The target was a DUF393 domain-containing protein from Actinomycetes: MRGTLLFDGRCGFCTRSRDLLARVDRHHRVETVPYQHPGTPDRYGLTEQQLARAVWWIDEAGTPRASAAEAANYALSAALGTTLPLRFYRLPGIRWLQEALYRWVSNNRQRLPGTTPWCEREPGTCG

The starting binder was a nanobody: DVQLVESGGGLVQPGGSLRLSCAASESIVGTFSMAWYRQGPGEQRELVAVISSDGSTYYADSVKGRFTISRDNAKNMVYLLMSNLRPEDTAVYYCNRLSPGPWGQGTQVTVSS

The site included a target strand running from V30 to P34, the nearby loop residues H28, H37 and P38, and helical segments carrying R43, W118, E122 and T125. The nanobody's CDR1 loop met the strand around target E31, CDR2 faced target H37 and R43, and CDR3 reached from the strand to target W118. Numbering is sequential along each chain. The structures and outcomes here are all predictions, with no binding measurements behind them.

The first candidate carried S52→Y in CDR2 and was predicted to bind more tightly. Serine had hydrogen-bonded to target R43. Tyrosine lay against both R43 and H37 of the target and hydrogen-bonded to the histidine, so its broader reach probably helped. This became the reference, the best design so far and the base for further changes.

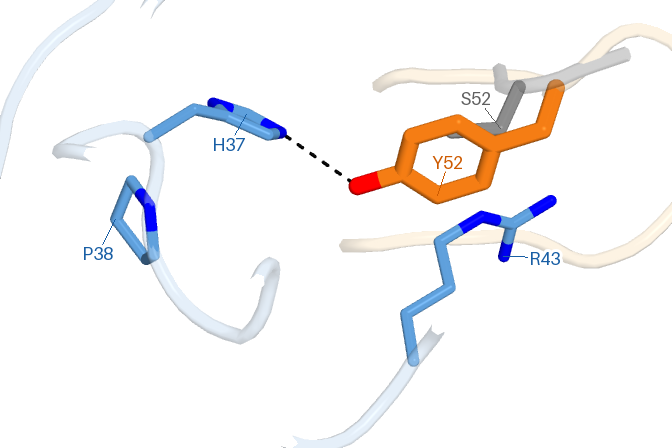
S52→Y is shown with the old side chain in gray, the new one in orange, and target H37, P38 and R43 in blue. The close-ups each come from a single predicted structure, whose polar contacts are dashed; the text goes by what most predictions agree on, which may be fewer bonds.

Pairing F32→N in CDR1 with Y52→T was strongly disfavored by the calculation. Binder F32 had rested against target H28 and E31, so two aromatic contacts gave way to small polar side chains. No reliable binding pose emerged to show which loss mattered more.

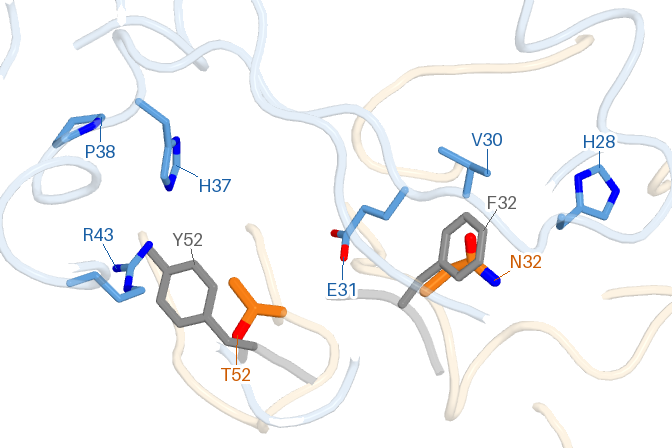
Y52→T and F32→N appear with target H28, E31, H37 and R43.

With F32→V and the CDR3 change S99→N, predicted affinity decreased. Asparagine kept serine's contacts with the target's T32 backbone and W118, and added a hydrogen bond to T32. Valine only grazed target E31 and missed H28, making the shorter side chain the likelier cause.

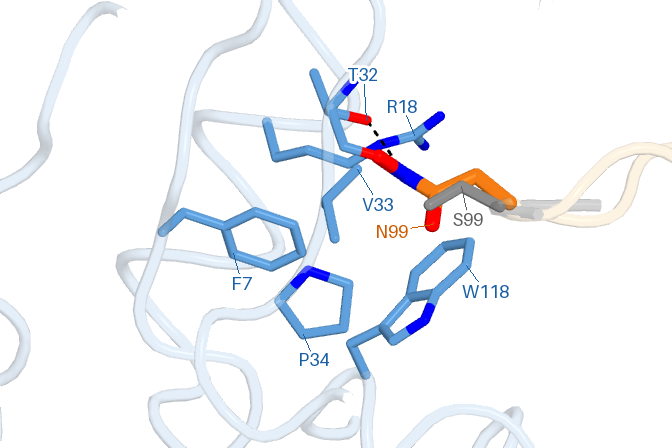
S99→N is shown near target T32 and W118.

Combining F32→M with S33→R in CDR1 was predicted to weaken binding greatly. Serine had hydrogen-bonded to target E31 through both backbone and side chain. Arginine kept the backbone bond, formed a salt bridge with E31 and reached target T4 and Y44. But methionine lost target H28, and CDR3 lost contact with target V33 and E122, so the polar gains may have come at the expense of fit.

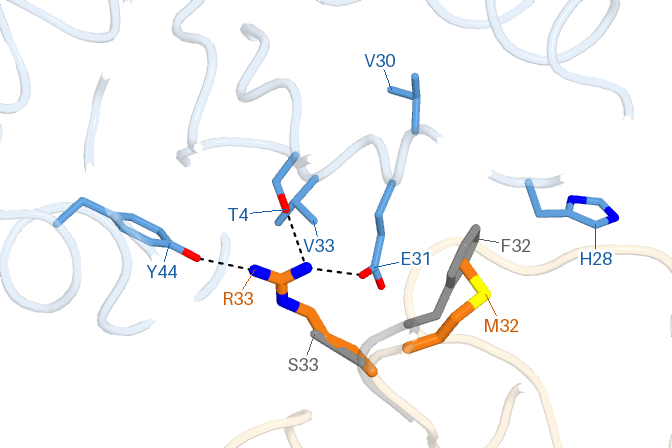
S33→R and F32→M appear with target T4, H28, E31 and Y44.

F32→K on its own underperformed in silico. Lysine stayed against target H28 but gave up the ring's contact with target E31, forming no salt bridge despite their opposite charges.

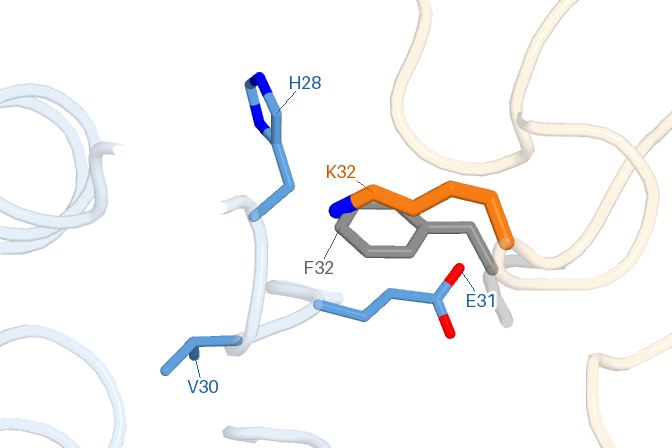
F32→K is shown beside target H28, V30 and E31.

E26→D in CDR1 and R97→T in CDR3 left predicted affinity about level, and the reference was kept. Binder E26's hydrogen bond to target H28 faded to a light touch, while R97's slight contact with the same histidine disappeared. Neither interaction seemed to contribute much.

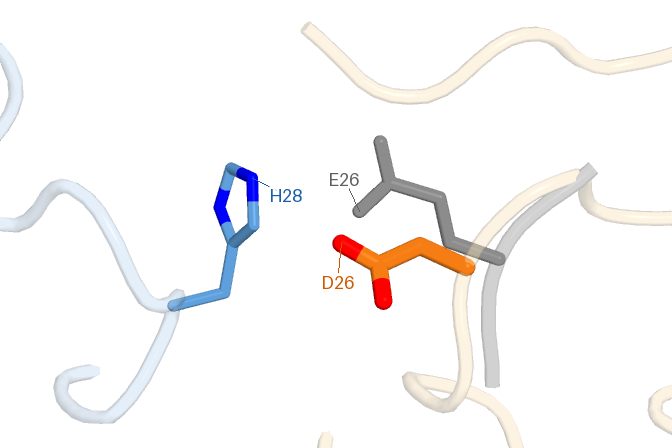
E26→D is shown next to target H28.

S33→E brought a steep decrease in predicted affinity. The complex could not be modelled with confidence, but replacing a hydrogen-bond partner of target E31 with another negative charge plausibly caused repulsion.

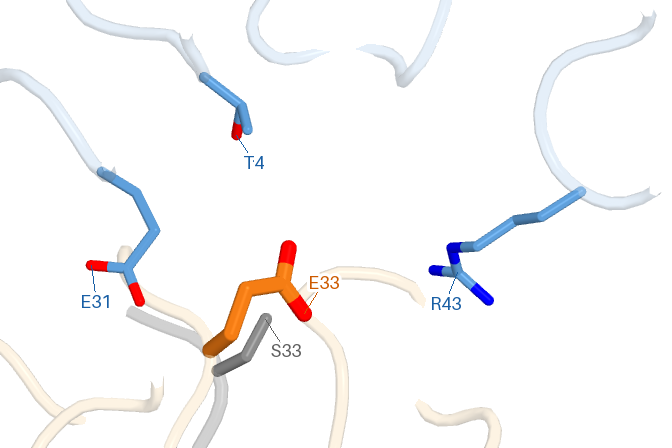
S33→E appears with target T4, E31 and R43.

A candidate with S33→K and the CDR2 change S56→D was predicted to bind far more weakly. Where the serines had made hydrogen bonds, lysine formed a salt bridge with target E31 and aspartate with target R43. Meanwhile, binder Y52 lost its bond to target H37, and binder S99 left target W118. Every longer residue tried at binder position 33 had fared poorly, whatever its charge, suggesting a need for something small.

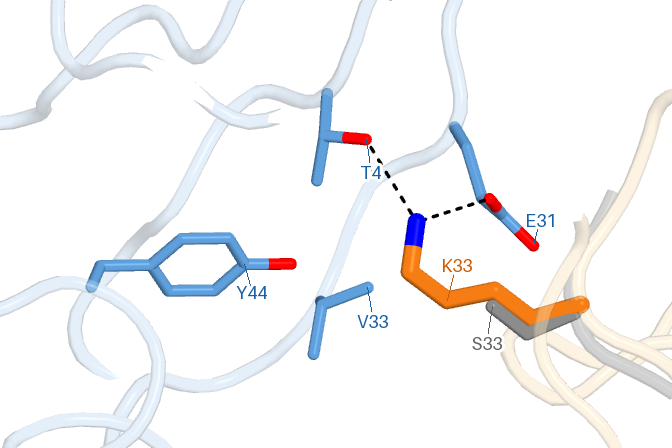
S33→K is shown among target T4, E31, V33 and Y44.

The calculation heavily disfavored L98→E together with S99→R in CDR3, and gave no dependable pose. Leucine had nestled against target V33 and H37, while serine bonded to the target's T32 backbone. Burying long, charged side chains there may have been costly.

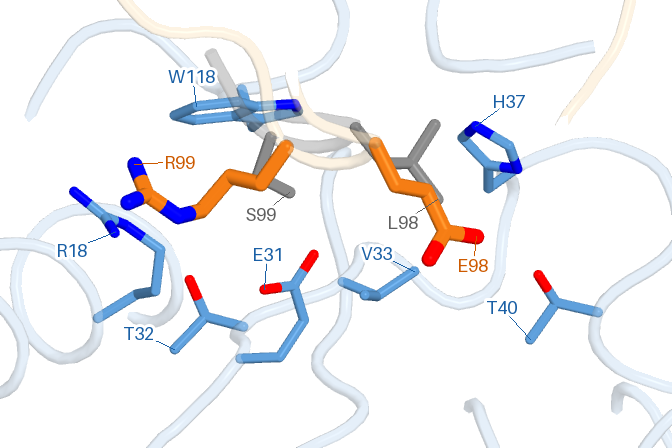
L98→E and S99→R appear with target T32, V33, H37 and W118.

Y52→T combined with P100→Y in CDR3 underperformed by a wide margin in silico. Proline had sat against target W118, E122 and T125, and the original tyrosine against target H37 and R43. The new placement was too uncertain to explain the result.

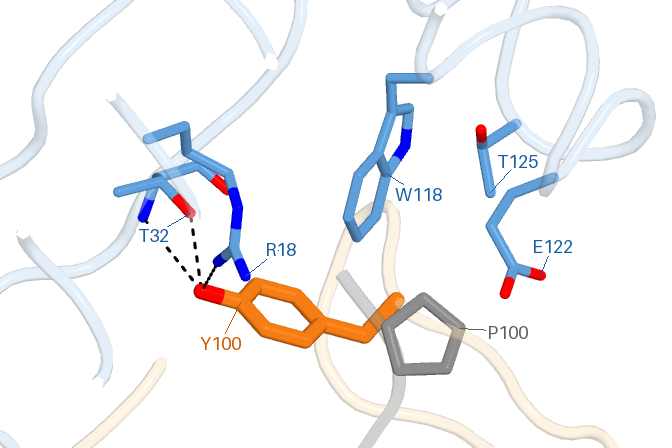
P100→Y is shown near target W118, E122 and T125.

Predicted affinity decreased sharply with L98→W and P100→N. Tryptophan kept leucine's partners and added target E31, but asparagine traded proline's packing for a hydrogen bond to target R18. Binder S99 also lost its bond to the target's T32 backbone. Either loss could have loosened CDR3.

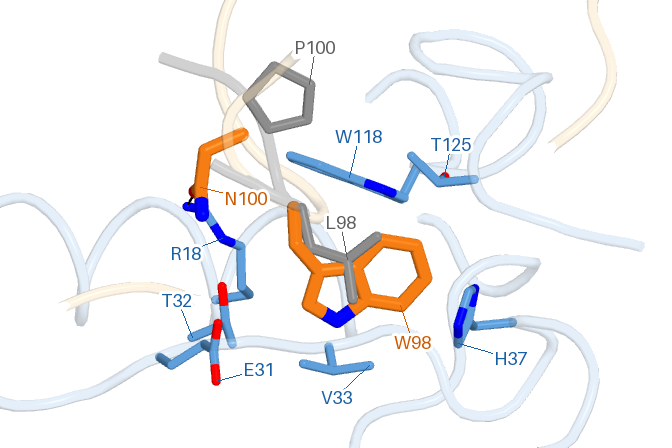
L98→W and P100→N appear with target R18, E31, V33, H37 and W118.

T31→I in CDR1 and S53→N in CDR2 were together predicted to strengthen binding. Threonine had leaned on target R2, whereas isoleucine only brushed R2 and H28. Asparagine hydrogen-bonded to target E31, where serine had lacked a consistent partner. Binder Y37, L47 and Y58 gained contacts with target G124, P38 and G39, respectively, though binder Y52 lost its bond to target H37. The wider contact may explain the gain, and both changes entered the reference.

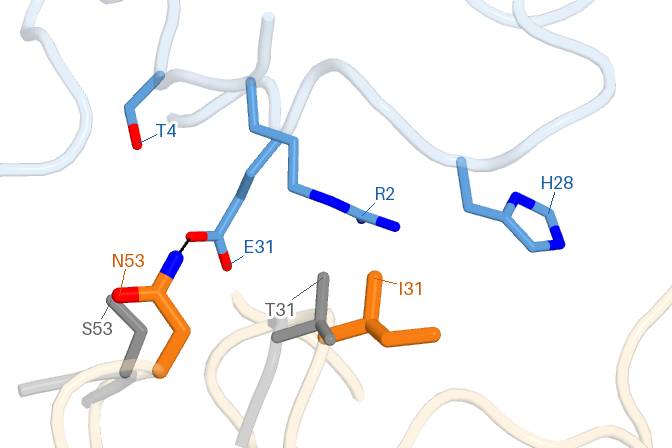
T31→I and S53→N are shown with target R2, H28 and E31.

P100→W was strongly disfavored by the calculation. Tryptophan touched the same target residues as proline, W118, E122 and T125, but hydrogen bonds from binder S99 to target T32 and from binder N53 to target E31 vanished. In this placement, the bulky ring apparently disturbed the hold on the strand.

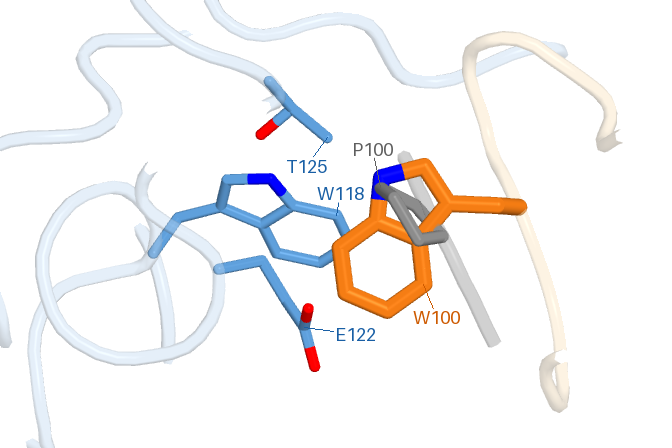
P100→W appears beside target W118, E122 and T125.

With Y52→K, the nanobody was predicted to bind much more weakly. No trustworthy pose was found, but the change removed a ring lying against target R43 and probably put a positive charge near that arginine.

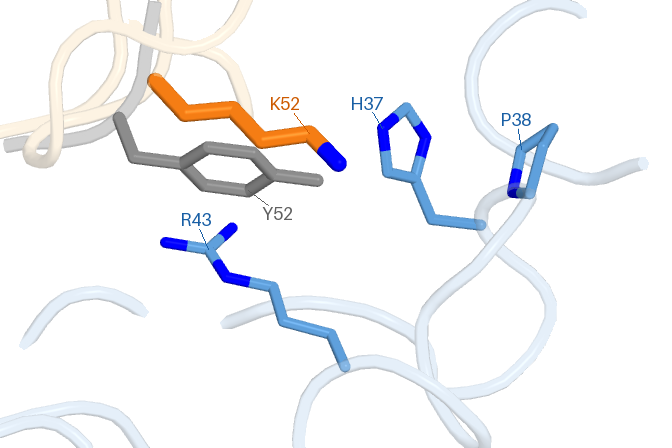
Y52→K is shown with target H37, P38 and R43.

Y52→S, restoring the starting residue, greatly decreased predicted affinity. Serine regained its hydrogen bond to target R43, but binder L47 lost target H37 and P38, and replaced binder Y37 against target G124. Tyrosine thus seemed to help seat the neighboring framework as well.

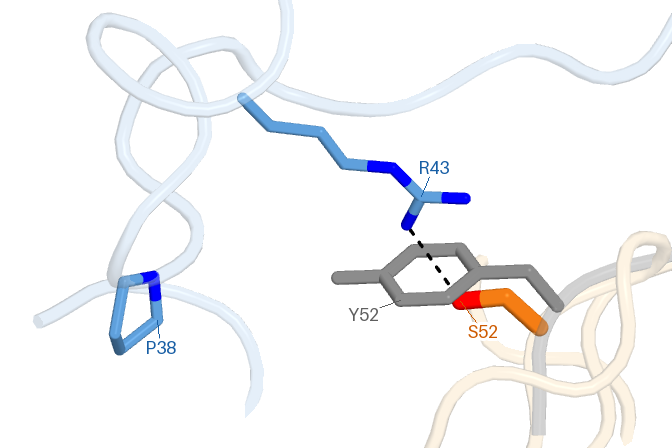
Y52→S appears with target P38 and R43.

F32→K and P100→W together outperformed the reference in silico, and both were kept. Lysine gave up phenylalanine's contact with target E31 but hydrogen-bonded to the target's H28 backbone, despite the like charge of target R2 nearby. Compared with proline, tryptophan kept target W118 and T125, left E122, and reached V33, P34 and H37. Binder N53 lost its bond to target E31, but this time binder S99 stayed bonded to target T32. Each change had been disfavored alone, F32→K on an earlier reference, so the pair may have allowed a fit that neither reached separately.

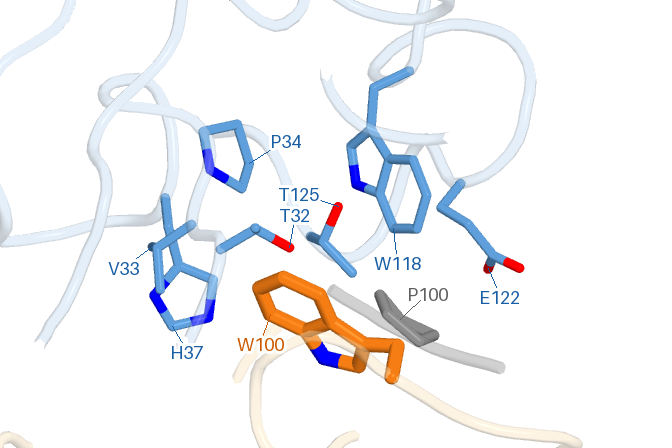
P100→W is shown among target V33, P34, H37, W118 and T125.

That candidate was the best overall, with a confidently modelled interface and much tighter predicted binding than the start. It carried T31→I, F32→K, S52→Y, S53→N and P100→W: DVQLVESGGGLVQPGGSLRLSCAASESIVGIKSMAWYRQGPGEQRELVAVIYNDGSTYYADSVKGRFTISRDNAKNMVYLLMSNLRPEDTAVYYCNRLSWGPWGQGTQVTVSS

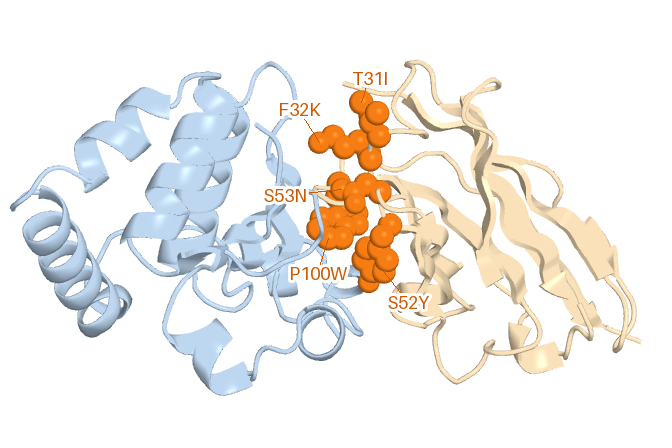
The whole final complex shows the target in pale blue and the binder in pale orange, with side chains that differ from the start as orange spheres.

For this target, the predictions favored small hydrogen-bonding residues along the strand, with binder S33 facing target E31 and binder S99 facing target T32. Around them, they favored hydrophobic and aromatic packing: leucine at binder position 98 against target V33 and H37, and tyrosine at 52 against target R43, which binder D54 and S56 also engaged. Tryptophan at binder position 100 spanned the strand and target W118, but was favored only alongside lysine at 32. The framework completed the interface, with binder Y37, Q44, R45 and W103 covering target E122 through T125, and binder L47 meeting target H37 and P38.

The predictions argued against long, charged residues at binder position 33, against charging 98 and 99 together, and against giving up the ring at 52. New salt bridges did not rescue candidates that lost contacts elsewhere, and every favored design kept its hydrogen bonds from S33 and S99 to the target strand.